Mutations in a minibinder against a Henriciella gamma-glutamylcyclotransferase family protein

The target is a gamma-glutamylcyclotransferase family protein from Henriciella sp. The site is a surface of strands and loops that mixes charged side chains with prolines and aromatic rings. The binder has 63 residues. Every structure described here, and every gain, loss or lack of effect, is computed rather than measured.

Target sequence: MSTKTVKQDVPAARLYFAYGSNLKTEQLEKRVGPVEPVALARLDDYKLVFNRRGSYRPGGVASIKPYKASTVYGVVFKLGEEAFSKLDEIEDPAAYERVPLTVTTEDGKPLRCQTYVAFPQGYFPPSPAYLDIIREGAREHGLPPDYVRALGRRQVLQEAA

Starting binder sequence: MTVYFFDDDGEPEEMTPEMLRIMAELVKASRHPEARLAYYREYFRRRGLDELFEEFEREFRAL

The two are predicted to dock like this:
């Protein structure tokens, strides 16, 4: 029996874990071309945060951070060959960095993929409109109802009367 | 084990050694680990969390 060492990125390098507004497939495809949702997934011991000021909209934009006993749900999309280059530009390298991580699919299997994590600035409540996009994407893919409900109860940027 | 309140959502929170290790692994796997570490150094410094950053850097260097 020969010993085999594997040090290369697997073909799953085209797998993208979305947890923010790119959960909405229409938006993601407008940004990067055709995509295929391949799994619903979770990221255990992380929480969804709004920790950076948005560049194009009022309020905070979504990111994730380690947090004991919390879970972020999302969708793993298979992307086209140039899609990550497009996402890198859209997510602004000064604001977000692409990182590899392993998520857990609904049937408990690990799946290595890429995601984007913001450089934190503090806490900035999301605008209602931005949060609605995230909730629409979460409903589109059938993320857990309790998770979608919890998204709807997050503090949002207050609008002046 | 060092426990800090790290108010990232406007709520007090605990930052355990396990969570620091996970964060260090994330930063180590990023495309520019040293630059991202330097960003966190300044981020924690502005918040008065220098001791937390020192633990985070120890975890990062140990990987």
């Amino acid at each position: 029996m020969s010993t085999k060492t594997v040090k290369q990125d697997v073909p799953a390098a085209r797998l993208y874990f979305a947890y923010g507004s790119n959960l909405k497939t229409e938006q993601l495809e407008k940004r990067v071309g055709p995509v295929e949702p391949v799994a619903l997934a979770r990221l255990d011991d992380y929480k969804l945060v709004f920790n950076r000021r948005g560049s194009y909209r009022p309020g905070g934009v979504a990111s994730i951070k380690p947090y004991k006993a919390s879970t972020v749900y999302g969708v793993v999309f298979k992307l086209g060959e140039e899609a990550f280059s497009k996402l890198d530009e859209i997510e602004d390298p000064a604001a977000y960095e692409r990182v590899p991580l392993t998520v857990t699919t609904e049937d408990g299997k690990p799946l290595r993929c890429q995601t984007y994590v913001a450089f934190p600035q503090g806490y900035f409540p999301p605008s209602p409109a931005y949060l609605d996009i995230i909730r629409e994407g979460a409903r589109e893919h059938g993320l857990p109802p309790d998770y979608v409900r919890a998204l709807g109860r997050r503090q949002v940027l207050q609008e002046a009367a | 084990m060092t426990v800090y309140f790290f108010d990232d959502d406007g709520e007090p929170e605990e930052m355990t050694p396990e969570m620091l290790r996970i964060m260090a692994e994330l930063v180590k796997a990023s495309r520019h680990p040293e630059a991202r570490l330097a960003y966190y150094r300044e981020y924690f410094r502005r918040r008065g969390l220098d001791e937390l950053f020192e633990e985070f850097e120890r975890e990062f260097r140990a990987l």

The binder's two strands and their connecting loop face target Lys47, Lys65 and Tyr67. Its first helix lies across target Pro66, near Asp45, while the following loop and second helix meet target Glu97, Phe119 and Pro120. Each mutant is built on and compared with the baseline, the best design so far.

The Ile22Val/Arg36Lys mutant is a far poorer predicted binder than the starting design and cannot be placed reliably on the target. In the baseline, binder Ile22 rests on target Tyr46 and Pro66. Binder Arg36, in the second helix, forms a salt bridge with target Glu97, hydrogen bonds to the Ala118 backbone and lies against Phe119. Lysine keeps the charge but lacks the flat guanidinium group, which may be needed to serve these partners together.

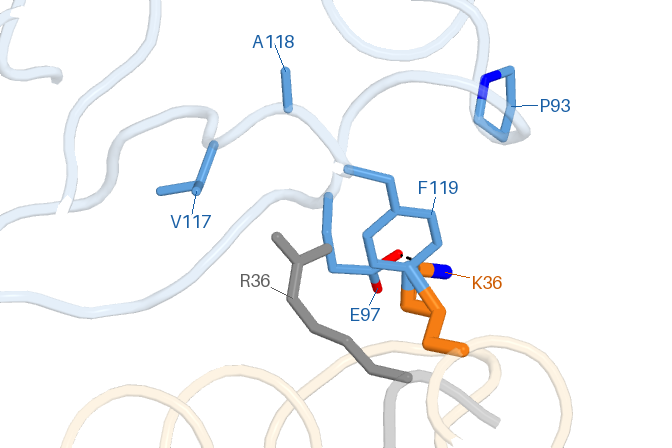
Arg36Lys near target Glu97, Ala118 and Phe119, with the old side chain gray, the new one orange and target residues blue. Each close-up shows one of several predicted models, with close polar atoms joined by dashes; the text goes by what most predictions agree on, which may be fewer bonds.

Predicted affinity falls with Asp8Tyr and Tyr43Met. In the loop between the binder's strands, Tyr8 gives up a salt bridge with target Lys65 for broader packing that includes Val49, Asn51 and Gly122. Met43, in the second helix, still touches target Pro120 but not Gln121, and binder Ser30 loses its hydrogen bond to target Glu97. The added packing apparently does not repay these losses.

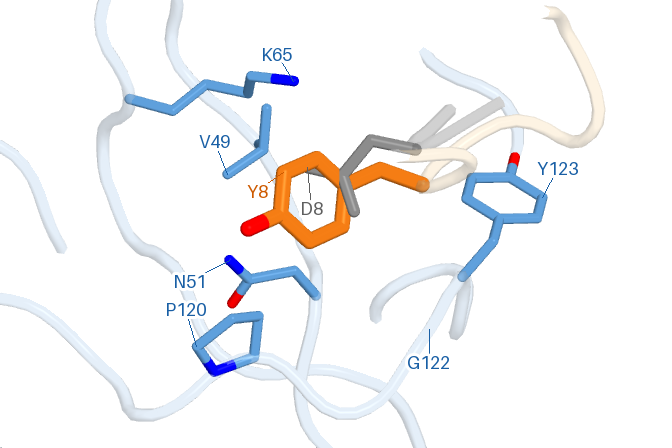
Asp8Tyr among target Val49, Asn51, Lys65, Pro120 and Gly122.

Together, Asp9Ile, Ile22Glu and His32Phe are predicted to be severely damaging, leaving no dependable model of the complex. Isoleucine cannot make the salt bridges that binder Asp9 forms with target Lys47 and Arg154, and Glu22 would bring negative charge near target Asp45. Either could be costly. Binder His32 meets target Glu97 through a backbone hydrogen bond, so the role of phenylalanine there is unclear.

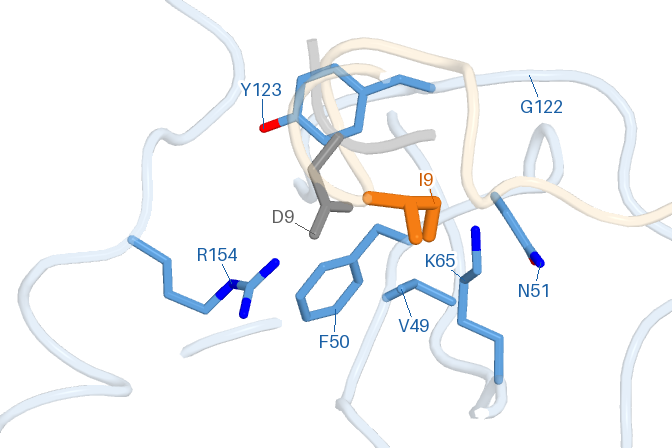
Asp9Ile, overlaid on the baseline pose, near target Lys65, Tyr123 and Arg154.

Glu13Asn with Ile22Val is predicted to be tolerated, with little change from the baseline. Asn13, on the second strand, stays against target Tyr67 but loses the salt bridges to Lys47 and Lys65. Binder Glu11 now pairs with target Lys47, perhaps compensating. Val22 keeps the isoleucine's contacts, and its acceptance here suggests that Arg36Lys was the main liability in the first mutant.

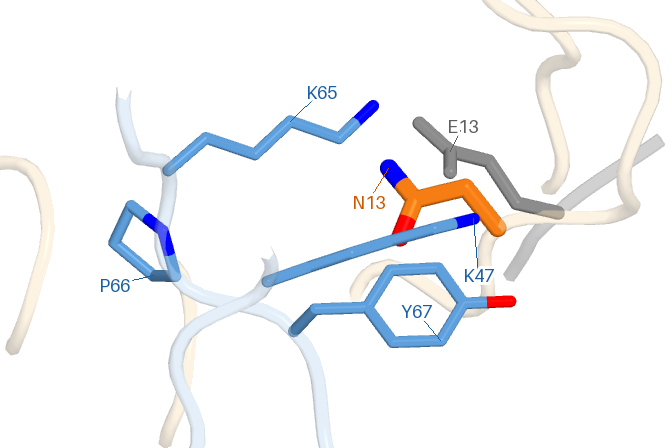
Glu13Asn beside target Lys47, Lys65 and Tyr67.

Predicted affinity rises sharply with Ile22Lys, His32Arg and Phe56Leu, and this mutant becomes the baseline. Lys22 stays on target Pro66 and trades Tyr46 for Asp45, a plausible fit for a long hydrocarbon stem with a positive tip. Arg32, in the loop after the first helix, lies against target Phe119 instead of bonding to Glu97. Leu56, in the third helix, has no persistent contact with the target. The gain cannot be assigned to any one mutation.

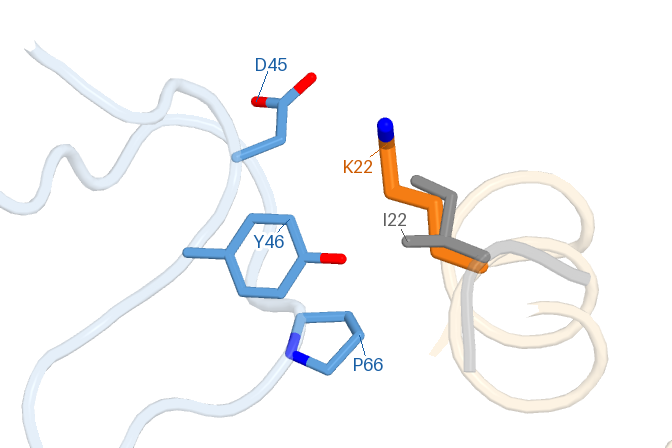
Ile22Lys near target Asp45, Tyr46 and Pro66.

The Asp7Trp/Met19Tyr mutant is a poorer predicted binder. Trp7, on the first strand, replaces salt bridges to target Lys47 and Lys65 with packing against Lys65 and Pro120. Tyr19, in the first helix, retains the methionine's contacts with target Asp45, Pro66, Tyr67 and Lys68 and adds a hydrogen bond to Asp45. Binder Lys22 also gains a salt bridge to that aspartate. The lost charge pairs at position 7 may outweigh these additions.

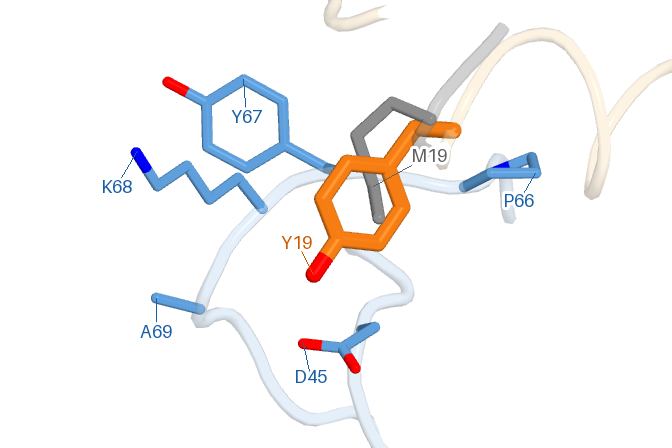
Met19Tyr against target Asp45, Pro66, Tyr67 and Lys68.

With Glu13Tyr, Met19Asn and Arg31Lys, predicted affinity falls steeply. Tyr13 lies on target Lys65 and Tyr67 without the glutamate's salt bridges. The short, polar Asn19 hydrogen bonds to the target Lys68 backbone and keeps Tyr67, but no longer covers Asp45 or Pro66. Lys31, in the loop, preserves the backbone hydrogen bond to target Glu97. Since Asn13 was tolerated, reduced packing at position 19 is a reasonable suspect.

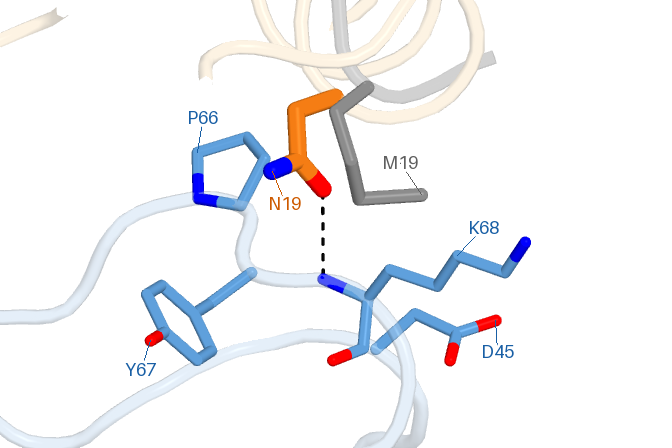
Met19Asn near target Asp45, Pro66, Tyr67 and Lys68.

Glu11Ser and Glu14Ser leave predicted affinity essentially unchanged. Both sit on the binder's second strand, where, in this baseline, Glu11 has no lasting target contact and Glu14 only grazes target Tyr67. Neither serine engages the target, so these peripheral charges appear dispensable.

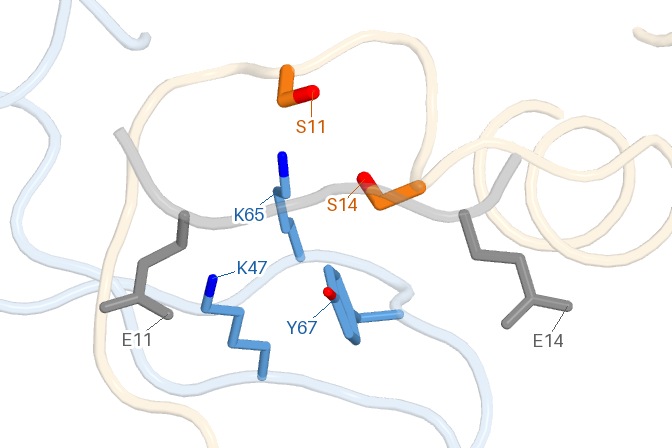
Glu11Ser and Glu14Ser, with target Lys47, Lys65 and Tyr67.

The combination of Glu18Tyr, Arg32Trp and Arg36Asn is predicted to be damaging. Tyr18, in the first helix, replaces a like-charge approach to target Asp45 with a hydrogen bond, but forfeits a salt bridge to Lys68. Trp32 touches target Glu97 rather than Phe119. Asn36 keeps target Phe119 but loses the Glu97 salt bridge and the hydrogen bonds to the Val117 and Ala118 backbone, again suggesting that this position depends on arginine.

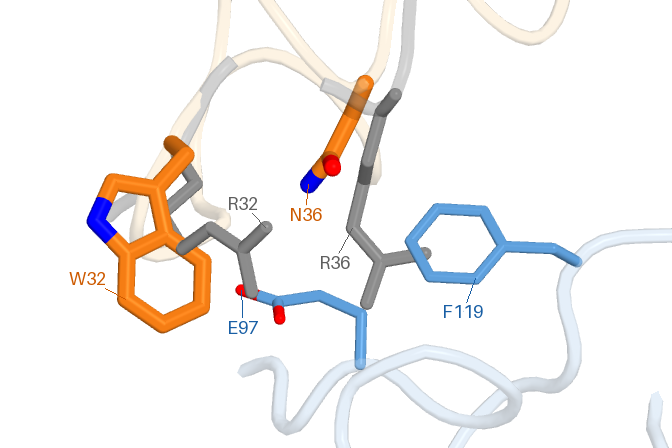
Arg36Asn and Arg32Trp near target Glu97 and Phe119, with the baseline binder overlaid on the mutant's pose.

The Ser30Asp/Arg36Trp mutant is a much poorer predicted binder, and its position on the target is uncertain. Binder Ser30, in the loop, and Arg36 both bond to target Glu97 in the baseline. The mutations put a negative charge in place of one partner and a bulky neutral ring in place of the other, which would probably leave that glutamate poorly satisfied.

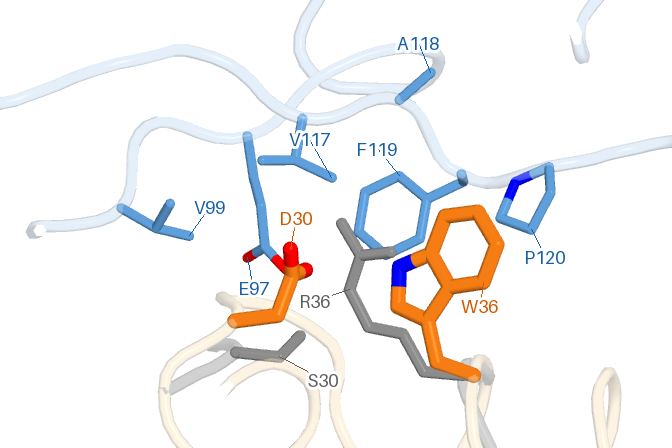
Arg36Trp and Ser30Asp, overlaid on the baseline pose, near target Glu97, Val117, Ala118 and Phe119.

Predicted affinity falls substantially with Lys22Asp and Met23Tyr. Both first-helix positions still touch target Pro66, but Asp22 loses contact with target Asp45, as does binder Met19. Repulsion between the aspartates would agree with the earlier result for Glu22, although the bulk of Tyr23 may also contribute.

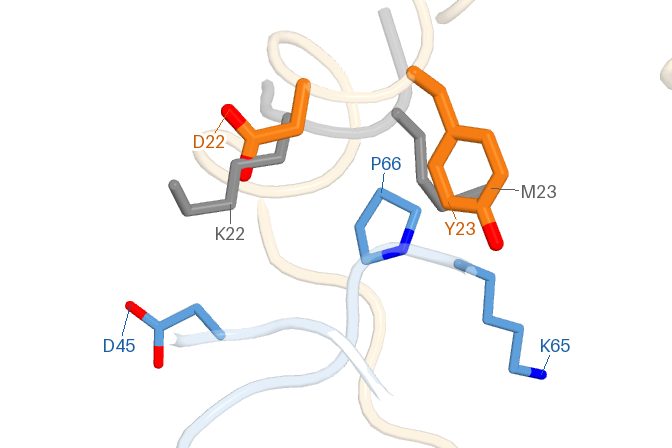
Lys22Asp and Met23Tyr near target Asp45, Lys65 and Pro66.

Glu13Lys with Arg31Lys is predicted to be tolerated, giving no clear gain or loss. Lys13 keeps its packing on target Tyr67 but loses the salt bridges and brings a like charge near Lys65. Lys31 retains the backbone bond to target Glu97 without the arginine's close approach to Arg98. Binder Glu14 and Thr16 also settle against target Lys68. Opposing effects may cancel, but an acid at position 13 seems unnecessary.

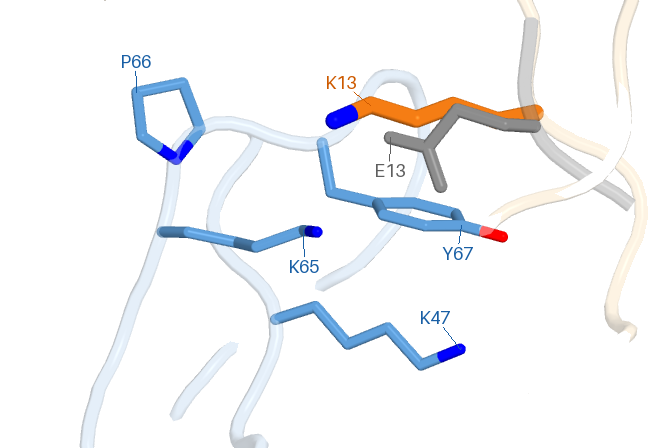
Glu13Lys beside target Lys47, Lys65 and Tyr67.

Pro12Glu and Met19Gln yield a poorer predicted binder. Binder Pro12, on the second strand, makes a backbone hydrogen bond to target Tyr67 that disappears with glutamate, possibly because the proline ring helps hold the chain in place. Gln19 still reaches target Pro66, Tyr67 and Lys68 but, like Asn19, loses Asp45.

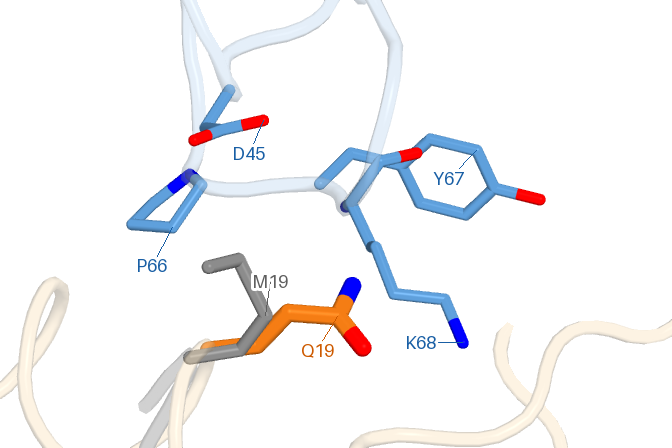
Met19Gln near target Asp45, Pro66, Tyr67 and Lys68.

Met19Ile with Arg31Lys is predicted to be advantageous, and both mutations enter the baseline. Ile19 keeps all of the methionine's partners, target Asp45, Pro66, Tyr67 and Lys68, and its stiffer, branched side chain may fit them more snugly. Lys31 again holds the backbone bond to target Glu97 while avoiding Arg98. Binder Glu14 gains contact with target Lys68, and binder Glu13 loses its salt bridge to target Lys47. Lys31 has also appeared in neutral and poorer mutants, which points toward Ile19 without isolating it.

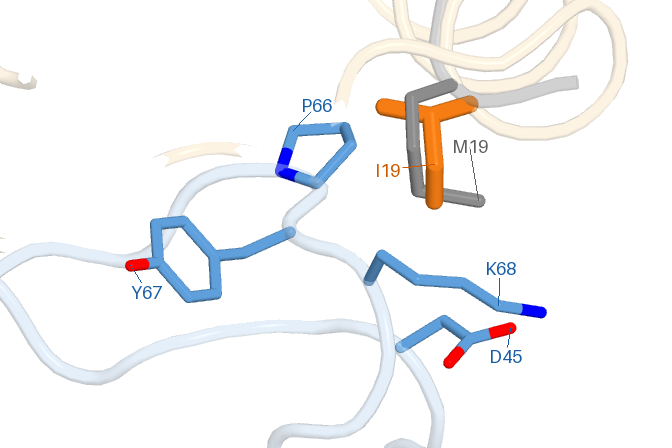
Met19Ile against target Asp45, Pro66, Tyr67 and Lys68.

The Glu13Asp/Ile19Leu mutant is predicted to be strongly damaging. Asp13 keeps the salt bridge to target Lys65 and the packing on Tyr67, while Leu19 loses only Asp45. Side-chain shape at position 19 may therefore matter beyond hydrophobicity, but such modest contact changes do not explain so large a fall.

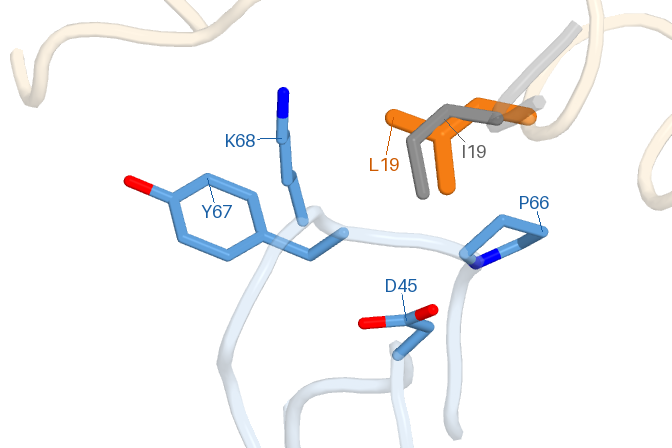
Ile19Leu near target Asp45, Pro66, Tyr67 and Lys68.

Predicted affinity rises with Asp9Glu and Glu18Asp, and both are retained. Glu9 keeps the salt bridge to target Lys47 and the packing on Tyr123, and adds a salt bridge to Arg154, plausibly through its longer reach. Asp18 remains close to the like charge of target Asp45. Binder Asp7 exchanges its salt bridge with target Lys65 for a hydrogen bond and packing with Tyr67. The contacts suggest Glu9 as the main contributor, though it is not tested alone.

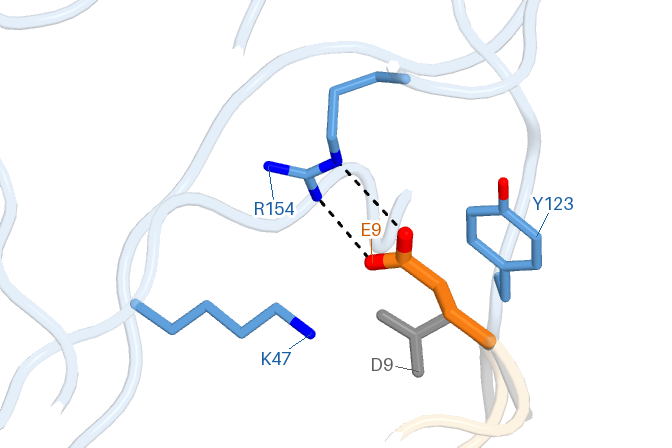
Asp9Glu among target Lys47, Tyr123 and Arg154.

This mutant is the best design overall and a far better predicted binder than the start, with a confidently modelled interface. It carries Asp9Glu, Glu18Asp, Met19Ile, Ile22Lys, Arg31Lys, His32Arg and Phe56Leu.

Final binder sequence: MTVYFFDDEGEPEEMTPDILRKMAELVKASKRPEARLAYYREYFRRRGLDELFEELEREFRAL

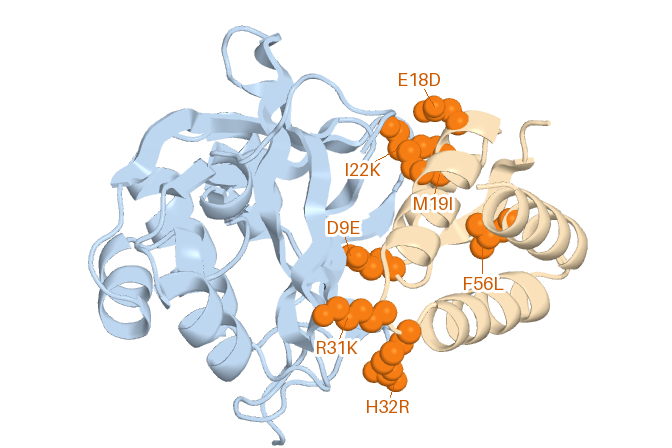
The final complex, with the target pale blue, the binder pale orange and side chains that differ from the start shown as orange spheres.

The predictions favor a binder that engages three parts of this target, although every inference rests on combined mutations. The basic patch of target Lys47, Lys65 and Arg154 suits acids at binder positions 7 to 9, with glutamate at 9. Mutants with hydrophobic residues there fare worse. Binder positions 11 and 14 accept serine, and 13 accepts asparagine or lysine, though mutants with tyrosine or aspartate at 13 do badly.

Along target Asp45 and Pro66 to Lys68, the favored binder residues are Pro12, Ile19, Lys22 and Met23. Position 19 appears to need a well-fitted nonpolar side chain that reaches target Asp45, since designs with isoleucine or methionine outperform those with leucine, tyrosine, asparagine or glutamine. Acids at position 22 are best avoided.

Around target Glu97 and Phe119, the models favor a small neutral hydrogen-bond donor at binder position 30 and arginine at 32 and 36. Every mutant that replaces binder Arg36, even with lysine, is a poorer predicted binder. Across the site, the predictions favor matched charges and close fit over added aromatic bulk.